# A minibinder for a frog cystatin

Our target is the cystatin-A5-like protein of Rana temporaria, or possibly one domain of it: MSFTLPGGWSTPRPATAKDQAVADKVKDLFVTQSKTHPSKFKVHSVITQTVAGYKYWMEVDTGNNSYVHIYVLEPMPSANEKPKLLSFKLNKKKGEKLGDC

Our starting design is a 92-residue minibinder: SNLPIDPDYAIVLLVEFLKPSPKSTRNKFRKYLRKQGYRLLRTKRDKNGRYLWLLFVRPARIGESKMEIYELVLKGFKGFDYTLAAERQPIQ

The two are predicted to dock like this:
Amino acid sequence: MSFTLPGGWSTPRPATAKDQAVADKVKDLFVTQSKTHPSKFKVHSVITQTVAGYKYWMEVDTGNNSYVHIYVLEPMPSANEKPKLLSFKLNKKKGEKLGDC
Amino acid sequence: SNLPIDPDYAIVLLVEFLKPSPKSTRNKFRKYLRKQGYRLLRTKRDKNGRYLWLLFVRPARIGESKMEIYELVLKGFKGFDYTLAAERQPIQ
């Protein structure tokens, strides 16, 4: 039998207000874990993976022409859990390919 | 569920662990999911033999909701750190 792995990643798209709300919920975790002090935390683009909930890679403008990529799990609402910051990549240029930790 | 079997399709369920997981966790997933008709098809392990993900398969049913598939798994495994993805795939 030949089955493929579920959960392909979307193509990149511009961020929406909903994406920004998810990022805002993990911002403090990012600041603590990265030991950085972003002057701005604006999501520019995302890719998503439809799981039970959503997984995101987000391109975040942190100010001063500096970008980071954050990897976020948003659980299903029925799980009644906060979004989780799974990992991140620092020192990105605008437009660098999202994905892969 | 009382929905009719769709003989041409399977539900393929990926359980992906946030951290590499021991065999005992794999065994718990296998035992619970077998009750829902799943069989363990494939796994991925790291260099230390711990599990990164488990791939399960079962016959599909006509009209199934992906949300219901996820909720049945999540009810059995609160407190474990994993994600789920499911797809309906043709049986070749």

The site includes the target's N-terminal stretch, F3 to G7, and a neighboring surface formed by V51, A52, K55, L73, M76 and L86. The binder meets it with a four-stranded sheet and its second helix. Every structure and binding outcome here comes from computation, with nothing measured. Each variant mutates the best binder so far, the working design, and is compared with it.

## The fourth strand and the second helix

I'd call E71A with E87R a heavy loser for predicted binding. The model finds no reliable placement for this variant. E71, on the binder's second helix, only grazes target M76 and S78, while E87, on the fourth strand, rests against target P6 and hydrogen-bonds to the backbone of G7. Arginine reverses the charge there and may disturb that bond.

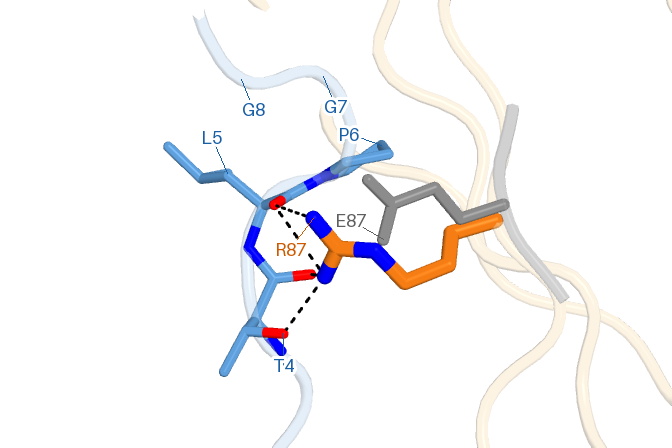
E87R beside target T4 to G8, with the old side chain gray, the new one orange and the target's residues blue. Here and below, any dashes link polar atoms that lie close in one sampled model; some don't hold up in repeat predictions, and the text doesn't count them.

Here is the call for R42L, L55W and E87Q: predicted binding is down. On the binder's third strand, W55 keeps target L5 and adds contact with P6, including a hydrogen bond to its backbone. But L42 gives up the bond to target F3's backbone, Q87 gives up the one to G7, and binder W53, L74 and A85 lose their packing. Perhaps the large indole crowds its neighbors.

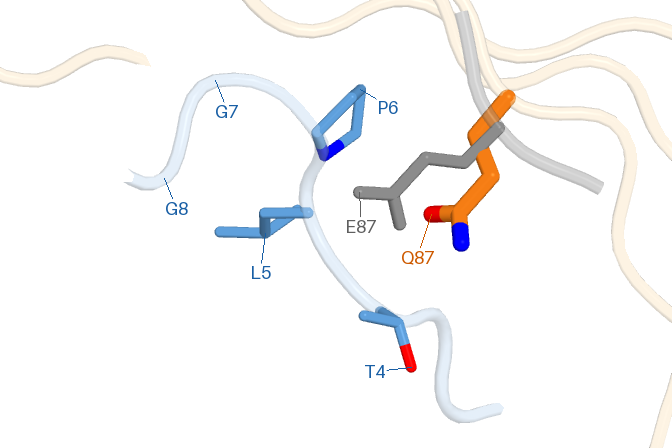
E87Q near target T4, L5, P6, G7 and G8.

Next is the binder carrying Y70H, E71P and I91F, which is predicted to fall far short of the working design. Its position on the target becomes uncertain. Binder Y70 normally lies across target V51, A52 and M76, whereas I91 just brushes F3. Histidine offers less hydrophobic surface, and proline may distort the helix that presents it.

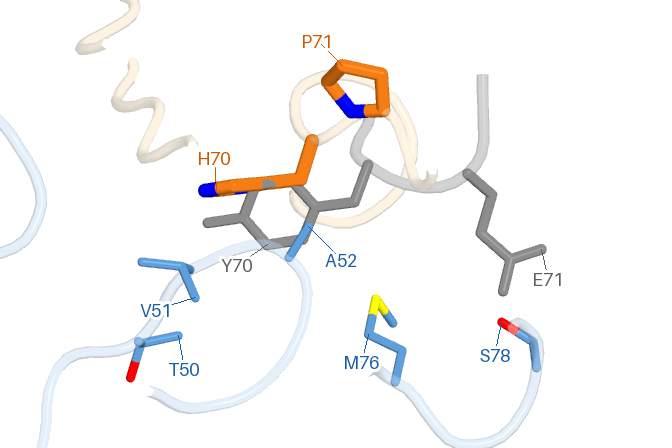
Y70H and E71P with target T50, V51, A52, M76 and S78.

Computed for E16L, Y70F and L84K: much weaker binding, with no dependable complex. Leucine cannot make the salt bridge from the binder's first strand to target K55, and phenylalanine lacks Y70's hydroxyl. Lysine brings charge to where binder L84 sits against target A52, backbone bonded to backbone. Any of these could be responsible.

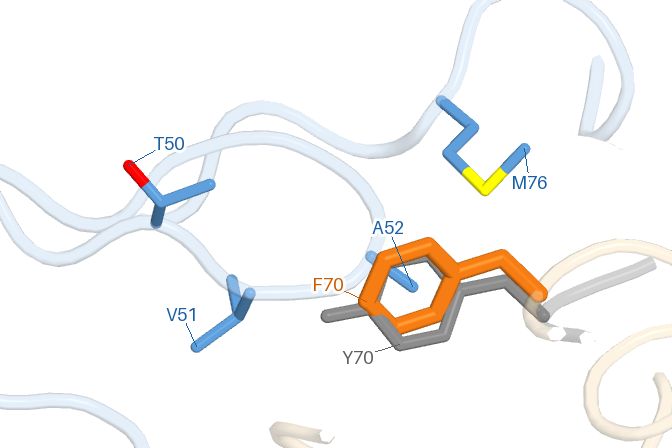
Y70F, laid onto the earlier design's pose, with target T50, V51, A52 and M76.

S21V, Y70F and T83V leave us a far weaker binder in the prediction, again without a settled placement. The binder's loop residue S21 has no lasting target contact, but T83, on the fourth strand, touches target V51, K55 and L73. Valine keeps threonine's shape and drops its hydroxyl, which may matter beside a lysine. The recurring Y70F is also a suspect.

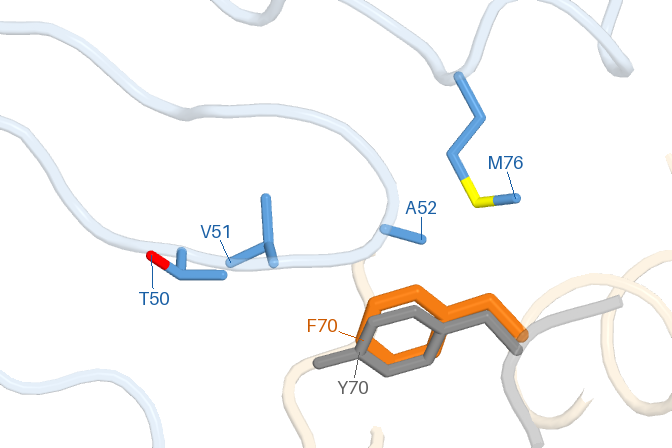
Y70F with target T50, V51, A52 and M76.

I'd call L55Q, Y70H and E87K a major predicted loss. No convincing complex emerges. Glutamine makes the binder's contact with target L5 polar, histidine shrinks the ring over V51, A52 and M76, and lysine puts positive charge by P6 and G7. Each looks a poor match, though we cannot apportion the blame.

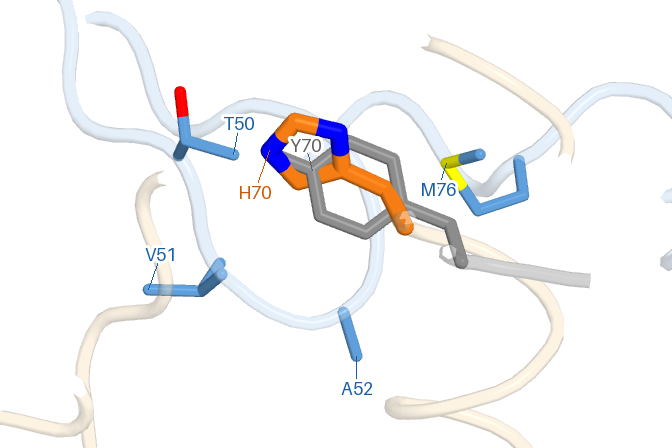
Y70H with target T50, V51, A52 and M76.

## The sheet and its loops

Here is the call for L41F, D81A and A85G: computed binding is sharply down, and the docking is unresolved. Binder L41, on the second strand, contacts target F3, where a bulkier ring may not fit. On the fourth strand, D81A removes the salt bridge to target K84, and A85G removes the methyl against P6 while probably loosening the strand.

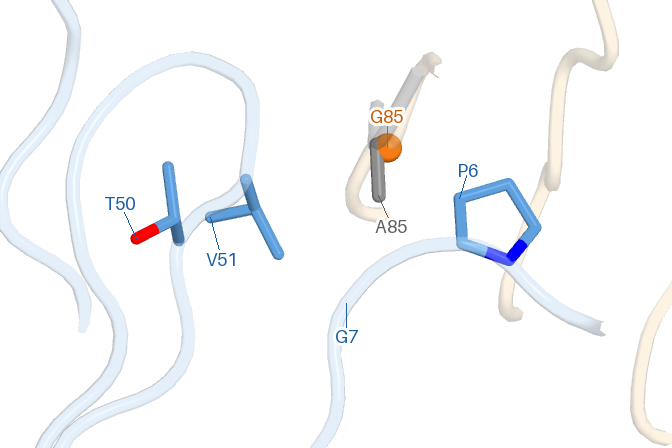
A85G among target P6, G7, T50 and V51.

The binder carrying L18A, R42N and L74K is predicted to underperform the working design badly. The model cannot place it with any assurance. Alanine shortens the loop side chain touching target L86, asparagine may not reach F3's backbone as arginine does, and lysine puts a charge against M76. Lost hydrophobic contact is one plausible cause.

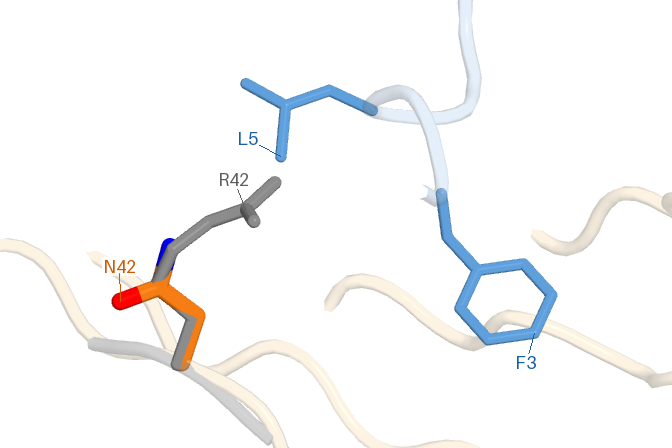
R42N, laid onto the earlier design's pose, near target F3 and L5.

Computed for L18F with E87D: tighter binding. Where binder L18 touched target L86, F18 also reaches L73 and K84. The shorter D87 stays against target P6 but gives up the G7 hydrogen bond, while binder L74 loses its packing with M76, and T83 with V51. I suspect the ring's broader hydrophobic contact outweighs these losses, though neither mutation is tested alone. Both enter the working design.

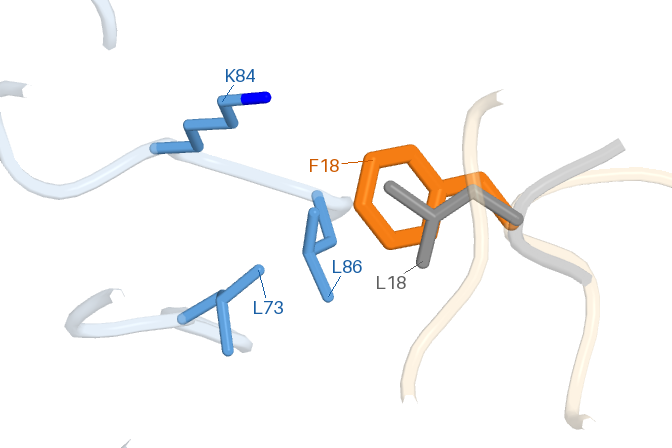
L18F with target L73, K84 and L86.

R42A and L84K leave the binder much weaker by prediction, with no trustworthy arrangement on the target. Binder R42 by now only skims target F3 and L5, so suspicion leans toward position 84. Lysine could still pair its backbone with target A52, but its long, charged side chain may fit poorly there. Both variants containing L84K fare badly, each with other mutations.

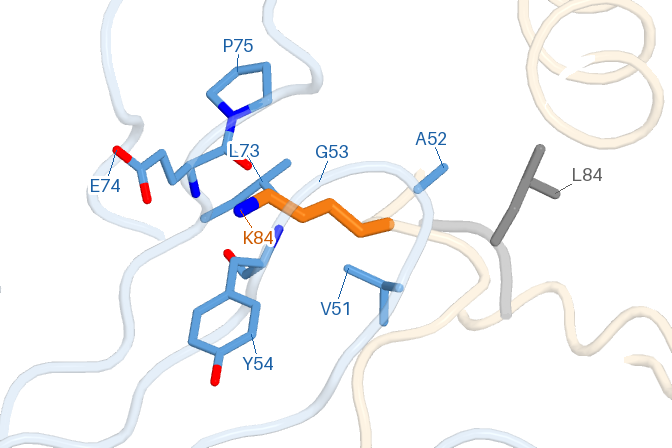
L84K, laid onto the earlier design's pose, with target V51 to Y54 and L73 to P75.

I'd call T83S, L84V and I91V a predicted winner, and all three are carried forward. Binder S83 keeps the hydrogen bond that T83 now makes to target K55, and trades contact with L73 for V51. V84 loses its packing against target A52 but preserves the backbone bond, and V91 touches M1 as isoleucine did. Binder L14 and Q89 gain packing with target L5 and T4, so smaller side chains may let the sheet settle closer.

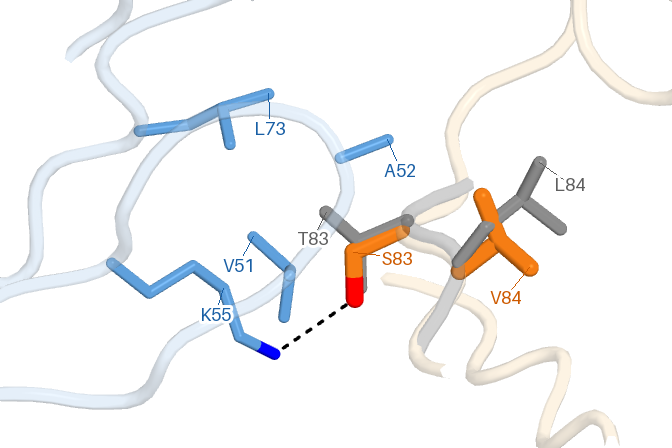
T83S and L84V with target V51, A52, K55 and L73.

## Around the target's N-terminus

Here is the call for L14E, E16N and D87N: predicted binding is down steeply. Binder E14 still touches target P6 but loses L5, and N16 replaces the salt bridge to K55 with a glancing contact. N87 stays against P6, without aspartate's charge. The first strand thus gives up both hydrophobic packing and an ion pair, a likely explanation.

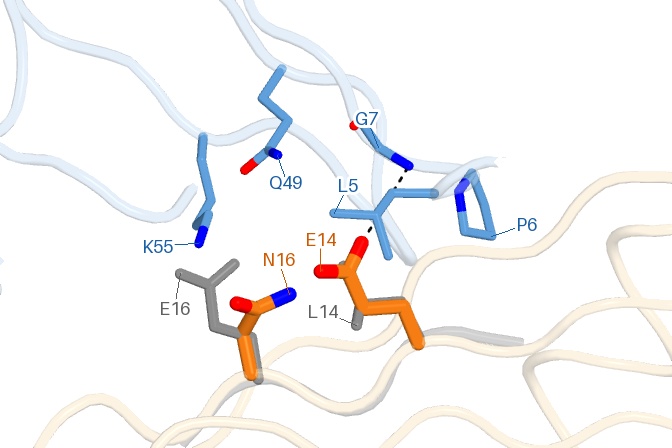
L14E and N16's mutation, E16N, with target L5, P6, G7, Q49 and K55.

Now take the binder carrying D87W, P90T and Q92R, which trails the working design by a wide predicted margin. W87 still meets target P6, but binder V12 and A85 lose their packing with it, and L14 loses L5. T90 and R92 give up faint contacts with target F3 and M1. The bulky tryptophan may be pushing the target's N-terminus off the sheet.

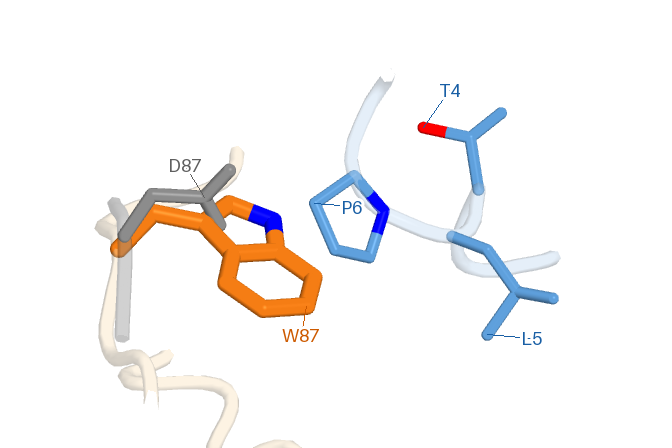
D87W beside target T4, L5 and P6.

## The helix and the sheet's edge

Computed for M67Q, F77M and Q92V: tighter binding, so all three join the working design. On the binder's helix, Q67 lies against target M76 as methionine did. Loop position 77 has no steady contact before or after, V92 grazes target S2 instead of M1, and binder Q89 loses some packing with T4. These contacts don't explain the gain.

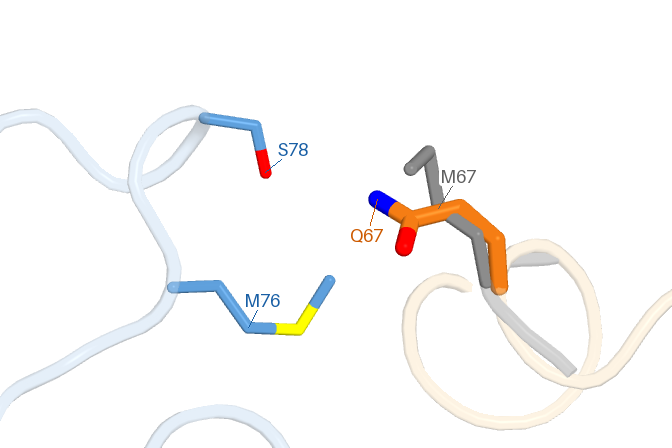
M67Q near target M76 and S78.

V57L, Y70D and A86I leave a far weaker binder in the model, which cannot settle on a complex. Aspartate replaces the binder's ring over target V51, A52 and M76 with a small charged group, probably a bad match for that nonpolar patch. The other mutations add bulk where binder V57 meets target F3 and binder A86 lightly touches P6.

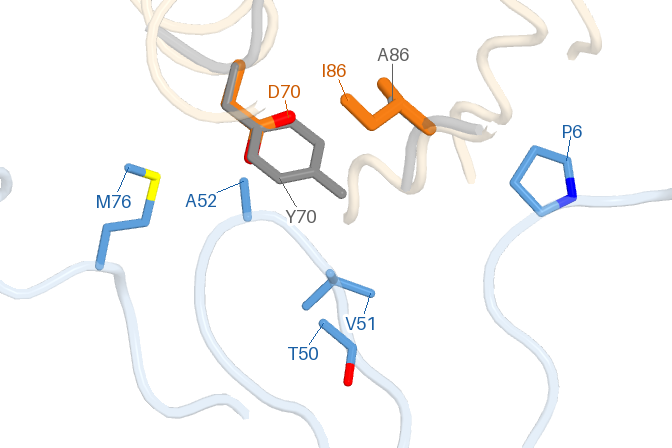
Y70D and A86I, laid onto the earlier design's pose, with target P6, T50, V51, A52 and M76.

I'd call S83Y, Q89N and P90Q a big loser in predicted binding, with no credible placement. Tyrosine may be too large for the spot where binder S83 meets target V51 and K55. Asparagine may be too short to repeat Q89's contact with target F3 and its hydrogen bonds to T4. Binder P90 has only a faint touch with F3 to lose.

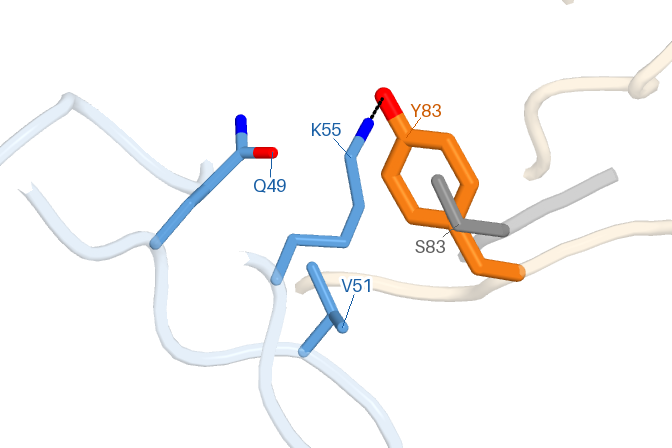
S83Y with target Q49, V51 and K55.

Here is the call for L41V, E71K and L74M: predicted binding is down, and we keep the working design. Binder V41 no longer reaches target F3, and L14 loses L5. On the helix, K71 drops its light contacts with target M76 and S78, while M74 skims only A52. Thinner packing around the N-terminus seems the likeliest cost.

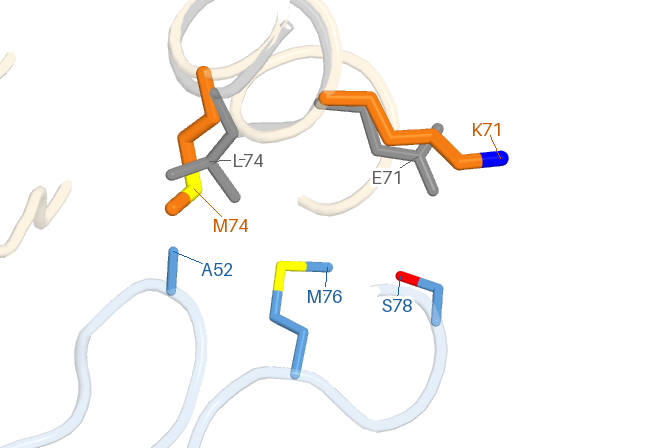
L74M and E71K with target A52, M76 and S78.

## What this target wants

The best design overall carries L18F, M67Q, F77M, T83S, L84V, E87D, I91V and Q92V. It is predicted to bind far better than the start, with a confidently modelled interface.

Its sequence is: SNLPIDPDYAIVLLVEFFKPSPKSTRNKFRKYLRKQGYRLLRTKRDKNGRYLWLLFVRPARIGESKQEIYELVLKGMKGFDYSVAADRQPVV

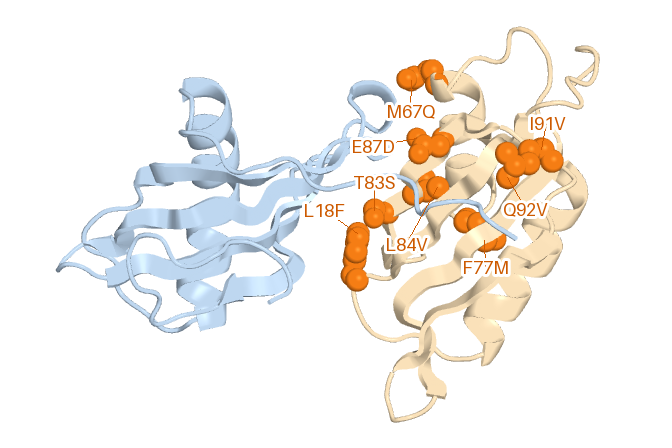
The whole final complex, with the target pale blue, the binder pale orange and side chains that differ from the start as orange spheres.

Because mutations always come in groups, our lessons are inferences. The predictions favor a hydrophobic bed for the target's N-terminus: binder A10, V12, L41 and V57 around F3, binder L14, W53 and L55 along L5, and binder V12, L14 and A85 against P6. Binder Q89 adds hydrogen bonds to target T4.

Across the rest of the site, they favor an aromatic ring at binder position 18 for target L73 and L86, and tyrosine at 70 over V51, A52 and M76. Every variant replacing that tyrosine fares much worse, even with phenylalanine. Target K55 is well served by an acid at binder 16 and a small hydroxyl side chain at 83. Position 84 suits a compact nonpolar residue with its backbone bonded to target A52, and 87 suits an acid, aspartate in the best design.

The predictions argue against bulky rings at binder 83 or 87, positive charge at 84 or 87, polar residues in the hydrophobic bed, and giving up the salt bridge to target K55.